How can a binder grip a surface where greasy side chains sit right beside charged ones? Covering the first is favorable, but burying the second costs them their water. This site on a PTS sugar transporter from Actinomycetes poses that problem across several strands and their adjoining loops. Every structure and outcome here is a computed prediction, and none rests on a binding measurement.

Target sequence: MRYRDETDPQRAARLHAKTREKDMATKAEKIVAGLGGIENIDEIEGCITRLRTEVHDASKVDEAALKAAGAHGVVKMGTAIQVVIGTDADPIAADIEDMM

Starting nanobody: EVQLVESGGGLVQAGGSLRLFCAASGFTFDYYWDAWLRQAPGKRREWVADINTDGTTMYADSVKDRFTISRDNAKNTVSLQMNSLKPEDTAIYFCARDRFTITGGTIRLGAGADYWGQGTQVTVSS

Folding the sequences together gives this model.
Amino acid sequence: MRYRDETDPQRAARLHAKTREKDMATKAEKIVAGLGGIENIDEIEGCITRLRTEVHDASKVDEAALKAAGAHGVVKMGTAIQVVIGTDADPIAADIEDMM
Amino acid sequence: EVQLVESGGGLVQAGGSLRLFCAASGFTFDYYWDAWLRQAPGKRREWVADINTDGTTMYADSVKDRFTISRDNAKNTVSLQMNSLKPEDTAIYFCARDRFTITGGTIRLGAGADYWGQGTQVTVSS
């Protein structure tokens, strides 16, 4: 089949790609807010399904906000905070690193 | 020398069960979590299950209610009980362990190190 109809499926694919990119950036911003804001984040790294973070003040970490942002769970060990976020951990960490 | 060695894979018919084991040795961290991941031919590696230091567990939606991750501290092993297996579960299964980093040092999973080895093949036939 030639692609005379490629307009609809190609347009849909481009739209889904643009929507996914916007959703990822918004998710990163919500996660930063749940971690107490960009100034509270000392280090961040993606690892498999987790964001591994070191924060300055653990009392600013809002677990409910992180879960609302899509986290499956939050693990705290002092100021070491791990956010279980799924397979998007690396791209989310990269987006957050760009904000720093 | 940190090592994780997977075992227990094999060929099983759809609807069957299999139990995987992960033997850990050489780790010295006080706080860690363990995971199972899998990779089917031609596909990206995907997360299967986690177990934290305190024993709490999390599962990917595709395996929830069918798979159970558990840990035996006396044997320093992590297990994955896989029930109601489907052909889609066919993959090489890897275990992983990582720690919480306080000062920036981190052990990276799969960075060419011994933190997961060759894996163990699970093949589910229909």

Residues are numbered sequentially along each chain, not by an antibody scheme. All changes are in the nanobody, whose binding loops are CDR1, CDR2 and CDR3. Each mutant is made from, and compared with, the template, meaning the best design so far.

## Mutant 1: Thr103

What does leucine in place of Thr103 do?

Predicted affinity is about the same, and the template stays. This CDR3 threonine has no consistent target contact to lose, though the mutant's own placement is uncertain.

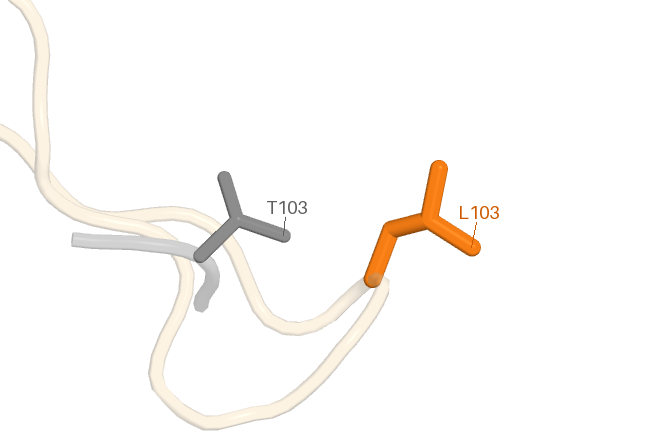
Leucine (orange) in place of Thr103 (gray) is overlaid on the earlier pose, with no target residue (blue in other close-ups) near enough to draw. The close-ups each come from a single predicted structure, whose polar contacts are dashed; only those that persist from model to model count as bonds in the text.

## Mutant 2: Asp50, Asn52, Gly104

What follows from asparagine in place of Asp50, methionine in place of Asn52 and aspartate in place of Gly104?

The predicted effect is negative. In the template's CDR2, Asp50 forms a salt bridge and Asn52 a hydrogen bond with target Arg50, while Gly104 has no steady partner. The mutant cannot be placed reliably. Poorer pairing with the arginine is a plausible cause, but no single change is isolated.

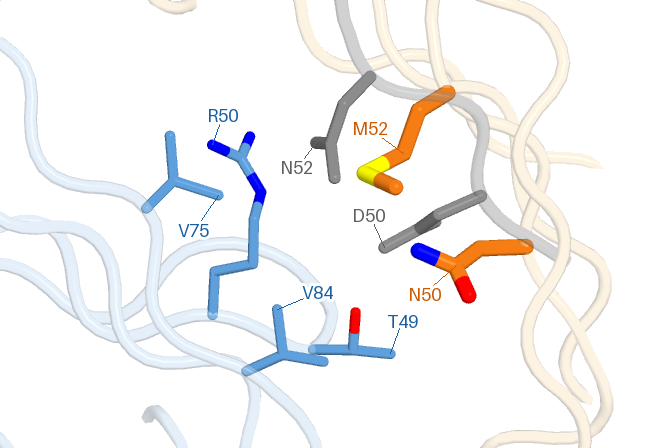
Asparagine in place of Asp50 and methionine in place of Asn52 appear with target Thr49, Arg50 and Val84.

## Mutant 3: Trp33

How does valine fare in place of Trp33?

Predicted affinity is lower. This CDR1 tryptophan lies against target Ile48 and Arg50 and hydrogen-bonds to target Gln82. Valine's contacts are uncertain, but it has neither the broad ring nor a side-chain hydrogen-bond donor.

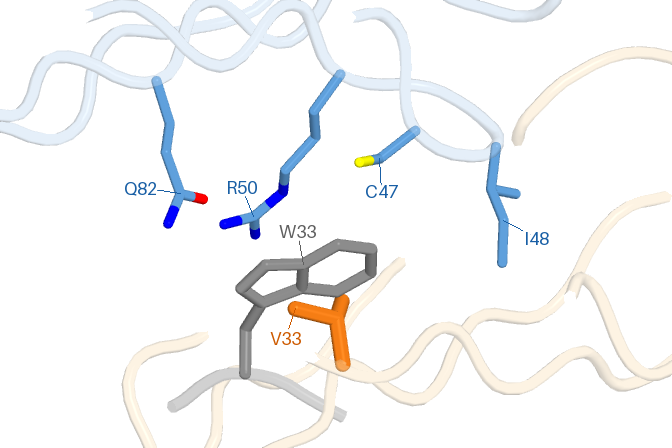
Valine in place of Trp33 is shown with target Ile48, Arg50 and Gln82.

## Mutant 4: Ile102

What about tyrosine in place of Ile102?

The predicted effect is probably negative. Ile102, in CDR3, only grazes target Glu54, and the mutant has no dependable model, so the contacts leave this unexplained.

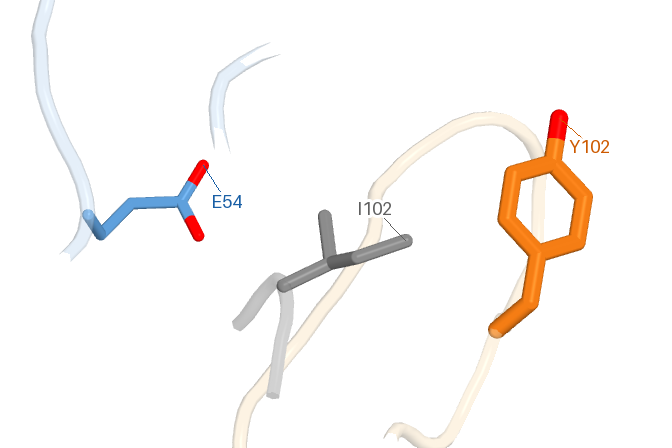
Tyrosine in place of Ile102 is overlaid on the earlier pose beside target Glu54.

## Mutant 5: Trp33

What happens with arginine in place of Trp33?

The modelled interface deteriorates, with no clear binding arrangement. Where tryptophan covers target Ile48 and Arg50, arginine would presumably pack less well and bring like charges together.

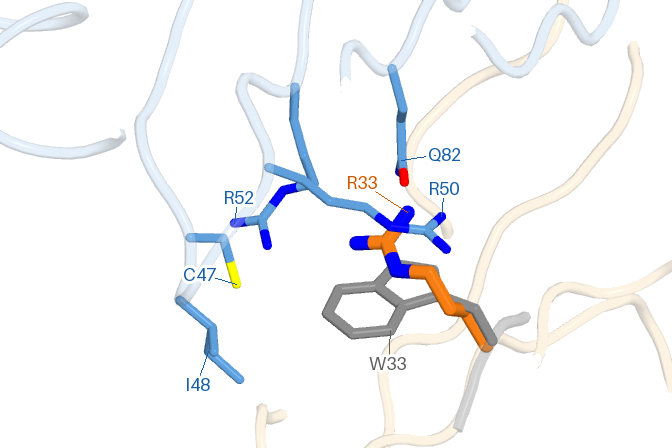
Arginine in place of Trp33 is overlaid on the earlier pose with target Ile48, Arg50, Arg52 and Gln82.

## Mutant 6: Asp98

Does glutamate in place of Asp98 matter?

The predicted effect is roughly neutral, so the template keeps aspartate. Either acid at this CDR3 position rests on target Cys47 and forms a salt bridge with target Arg52. In the mutant, Glu98 and Leu109 also pack against that arginine, while Tyr31 leaves target Met77 and Phe100 leaves target Gln82. Gains and losses may cancel.

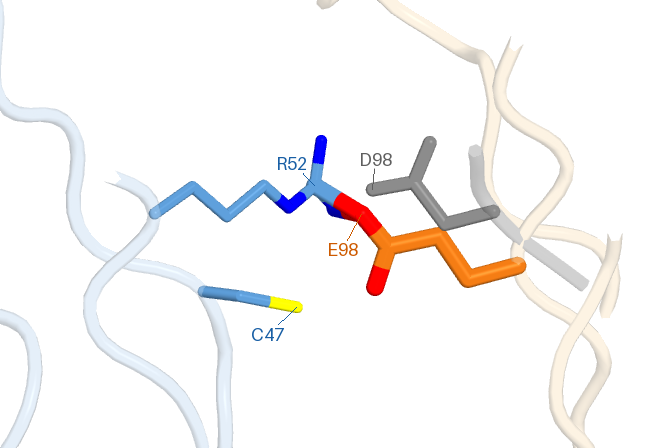
Glutamate in place of Asp98 appears with target Cys47 and Arg52.

## Mutant 7: Trp33

How does leucine in place of Trp33 compare?

Predicted affinity is lower, and the new contacts are unresolved. With valine and arginine also falling short, tryptophan's flat ring over target Ile48 and Arg50, and perhaps its bond to target Gln82, seem to matter beyond mere greasiness or length.

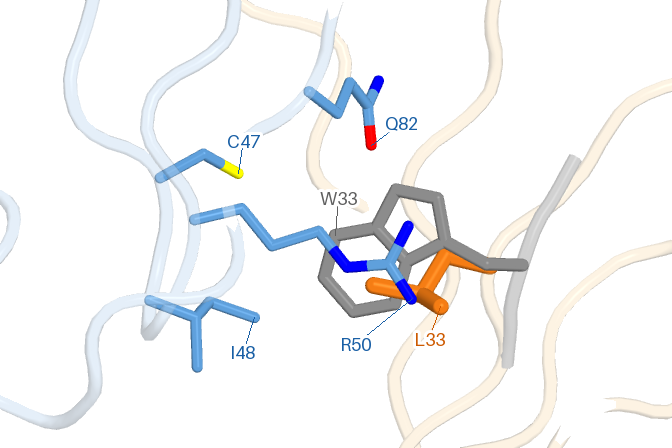
Leucine in place of Trp33 is overlaid on the earlier pose with target Ile48, Arg50 and Gln82.

## Mutant 8: Asp50

What comes of tyrosine in place of Asp50?

The modelled interface deteriorates. No trustworthy structure emerges, but a bulky, neutral ring cannot reproduce aspartate's salt bridge to target Arg50, which likely explains the loss.

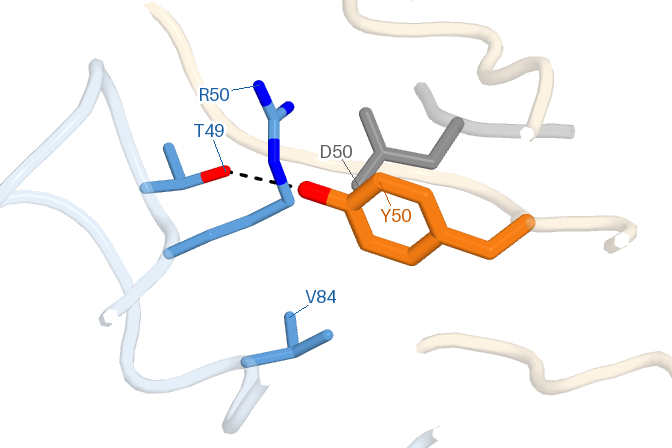
Tyrosine in place of Asp50 is drawn with target Thr49, Arg50 and Val84.

## Mutant 9: Leu109

What does tryptophan in place of Leu109 do?

Predicted affinity is far higher, and this mutant becomes the template. Leucine at this CDR3 position makes no lasting contact, whereas tryptophan lies against target Arg52 and Gln82, although Phe100 loses its contact with that glutamine. A broad aromatic ring suits the flat ends of arginine and glutamine, a likely source of the gain.

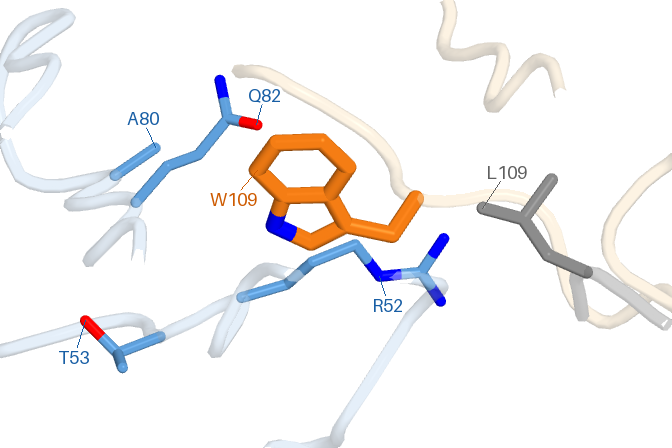
Tryptophan in place of Leu109 appears with target Arg52, Thr53, Ala80 and Gln82, the old binder overlaid on the new pose.

## Mutant 10: Arg97

How does isoleucine fare in place of Arg97?

The predicted effect is strongly negative. Arg97 merely brushes target Ile48 and the mutant's placement is uncertain, so contacts do not explain this. The arginine might support the shape of CDR3.

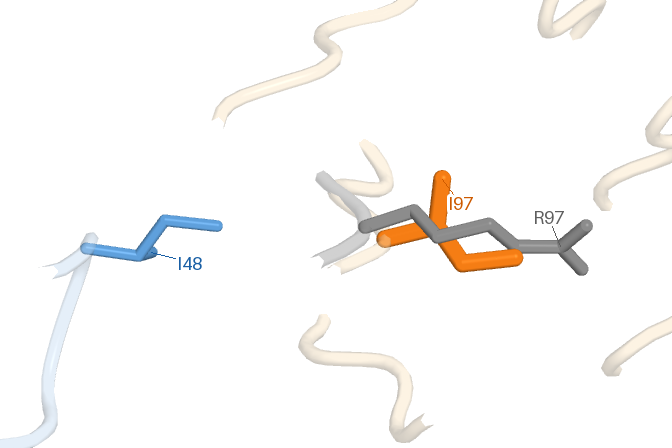
Isoleucine in place of Arg97 is shown with target Ile48.

## Mutant 11: Asp98

What happens with arginine in place of Asp98?

The modelled interface deteriorates sharply. The template's aspartate nestles against target Cys47 and Arg52, pairing with the latter's charge. The mutant's contacts cannot be read, but reversing the charge would be expected to turn attraction into repulsion.

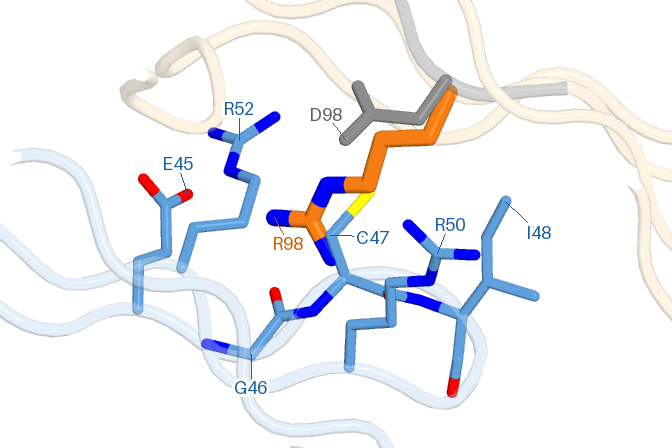
Arginine in place of Asp98 is overlaid on the earlier pose with target Cys47, Arg50 and Arg52.

## Mutant 12: Arg97, Phe100, Ile102

What results from asparagine in place of Arg97, isoleucine in place of Phe100 and leucine in place of Ile102?

Predicted affinity is much lower, with no reliable binding geometry. In the template, Phe100 presses on target Met77, Ile102 skims it, and Arg97 skims target Ile48. Losing Arg97 might suffice, given mutant 10, but the blame cannot be divided.

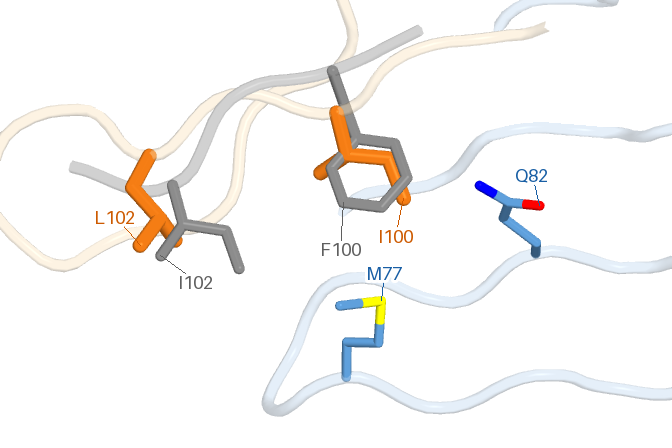
Isoleucine in place of Phe100 and leucine in place of Ile102 appear with target Met77 and Gln82.

## Mutant 13: Trp109

How does phenylalanine in place of Trp109 compare?

Predicted affinity is far lower. Tryptophan spans target Arg52 and Gln82, while phenylalanine's position is unresolved. Being aromatic is apparently not enough, and the larger ring system or its NH group may be needed.

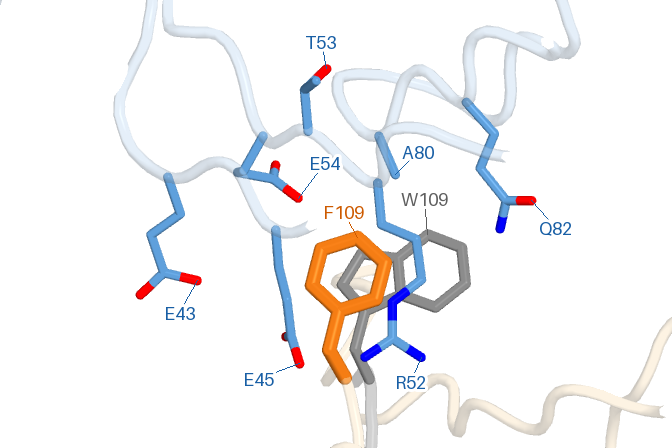
Phenylalanine in place of Trp109 is drawn with target Arg52, Thr53 and Gln82.

## Mutant 14: Ile107, Gly110, Glu or Asp114

What follows from leucine in place of Ile107, methionine in place of Gly110 and glutamate in place of Asp114?

The modelled interface improves, and all three CDR3 changes enter the template. Before and after, residue 107 touches target Met77 and Ala80, the backbone of 110 hydrogen-bonds to target Arg52, and 114 lies against target Cys47 and Ile48, hydrogen-bonding to the latter's backbone. Trp33 loses its bond to target Gln82. These contacts neither explain the gain nor single out a change.

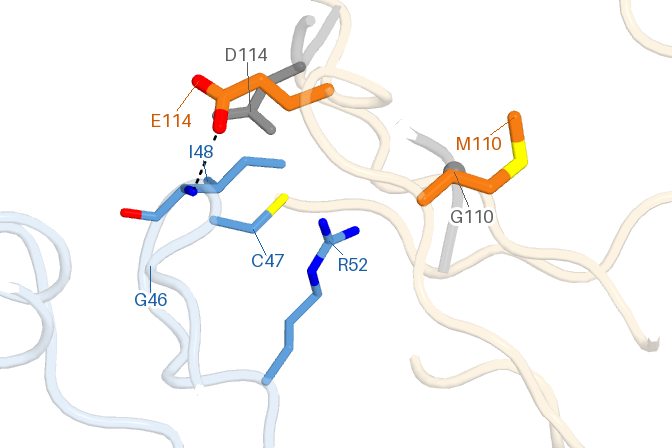
Glutamate in place of Asp114 and methionine in place of Gly110 appear with target Cys47, Ile48 and Arg52.

## Mutant 15: Ala96

What about methionine in place of Ala96?

The predicted effect is strongly negative. Alanine, at the base of CDR3, sits against target Ile48. The mutant yields no dependable model, but there is probably too little room for a long side chain.

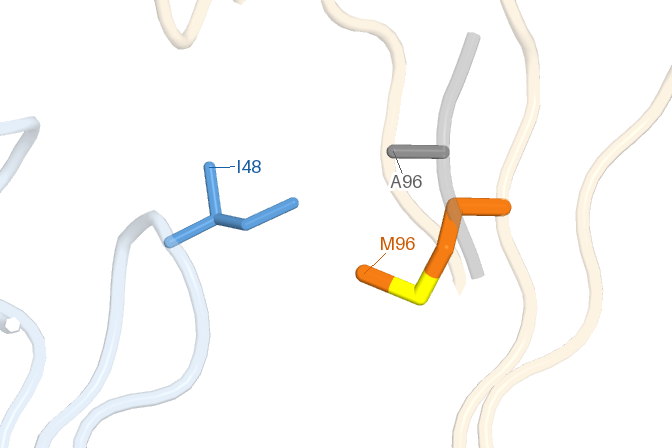
Methionine in place of Ala96 is shown with target Ile48.

## Mutant 16: Met58

What comes of glutamate in place of Met58?

The modelled interface deteriorates greatly. This CDR2 methionine covers target Val84, whereas glutamate only grazes target His72 and Gly73. Asp50 gains a hydrogen bond to target Thr49, but Glu114 loses its bond to the backbone of target Ile48. Trading nonpolar packing for a poorly partnered charge is the likely cost.

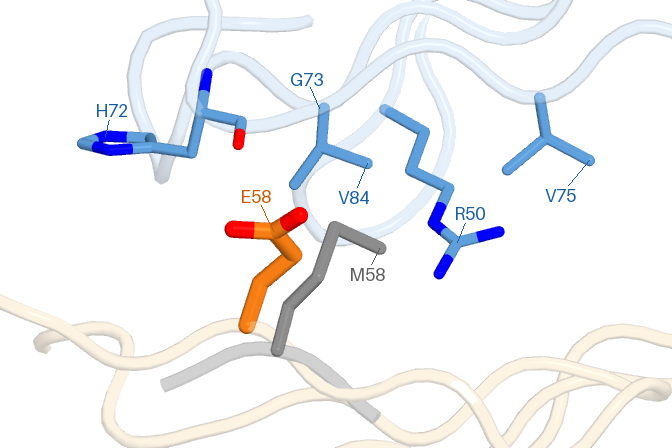
Glutamate in place of Met58 appears with target His72, Gly73 and Val84.

## Mutant 17: Leu107

Does isoleucine in place of Leu107 matter?

Predicted affinity is higher, so the template takes back its original isoleucine. Both isomers contact target Met77 and Ala80, but Trp33 now regains its hydrogen bond to target Gln82, and binder Arg44 no longer lies near the like charge of target Arg20. The different branching may seat the nanobody more favorably.

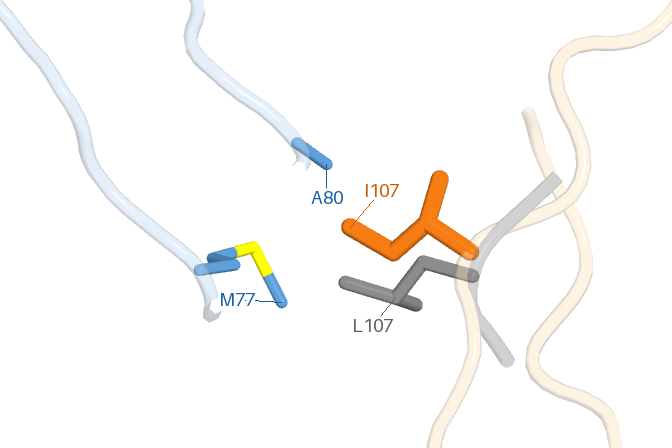
Isoleucine in place of Leu107 is drawn with target Met77 and Ala80.

## Mutant 18: Asp98

How does tyrosine fare in place of Asp98?

The predicted effect is strongly negative, and the mutant's contacts are uncertain. Tyrosine cannot keep the salt bridge to target Arg52 and may crowd target Cys47. Of the replacements tried here, only glutamate is tolerated, which points to a need for negative charge.

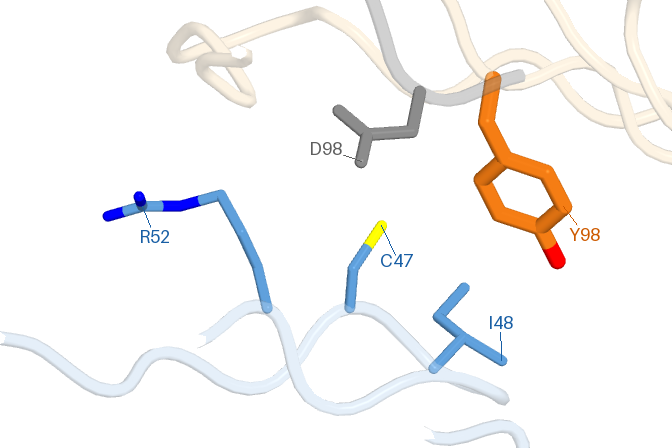
Tyrosine in place of Asp98 is shown with target Cys47, Ile48 and Arg52.

## Mutant 19: Asn52, Trp109, Glu114

What results from glycine in place of Asn52, valine in place of Trp109 and leucine in place of Glu114?

Predicted affinity is far lower. In the template, Asn52 hydrogen-bonds to target Arg50, Trp109 to the backbone of target Thr53, and Glu114 to that of target Ile48. The mutant cannot be positioned reliably, but none of its replacements has a side chain able to make such bonds. Losing tryptophan's packing probably contributes too, though the changes are not separated.

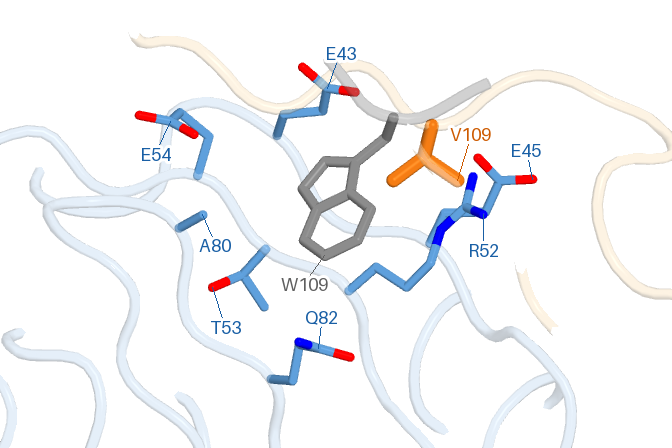
Valine in place of Trp109 is overlaid on the earlier pose with target Arg52, Thr53 and Gln82.

## The design and its interface

The best design overall is mutant 17, with predicted affinity far higher than the start and a confidently modelled interface. It carries tryptophan in place of Leu109, methionine in place of Gly110 and glutamate in place of Asp114.

Its sequence: EVQLVESGGGLVQAGGSLRLFCAASGFTFDYYWDAWLRQAPGKRREWVADINTDGTTMYADSVKDRFTISRDNAKNTVSLQMNSLKPEDTAIYFCARDRFTITGGTIRWMAGAEYWGQGTQVTVSS

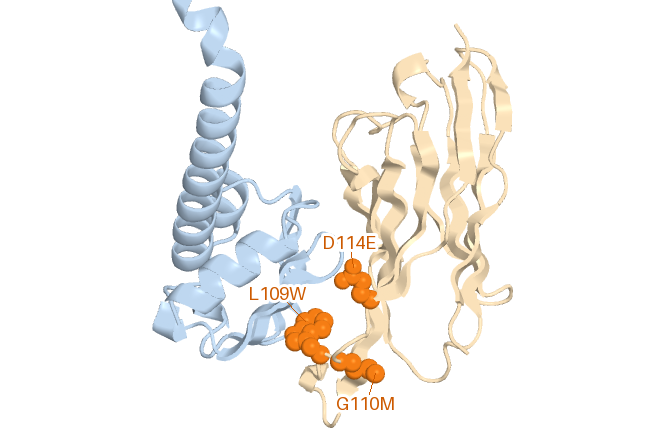
The whole complex shows the target in pale blue and the binder in pale orange, with side chains that differ from the start as orange spheres.

The predictions favor giving each of two target arginines an acid and a tryptophan. Target Arg50 takes binder Asp50 and Trp33, with a hydrogen bond from Asn52. Target Arg52 takes binder Trp109 and aspartate or glutamate at 98. Both tryptophans also reach target Gln82.

Around this core, the models favor close nonpolar packing: a small Ala96 and framework Trp116 on target Ile48, Met58 and framework Trp47 on target Val84, and Phe100 and Ile107 on target Met77, with isoleucine preferred to leucine at 107. Binder Met110 and Glu114 are favored together, their separate worth unknown.

In the binder, the predictions argue against replacing Trp33 or Trp109, removing the negative charge at 50 or 98, adding bulk at 96, putting an acid at 58, or discarding Arg97 just because it scarcely meets the target.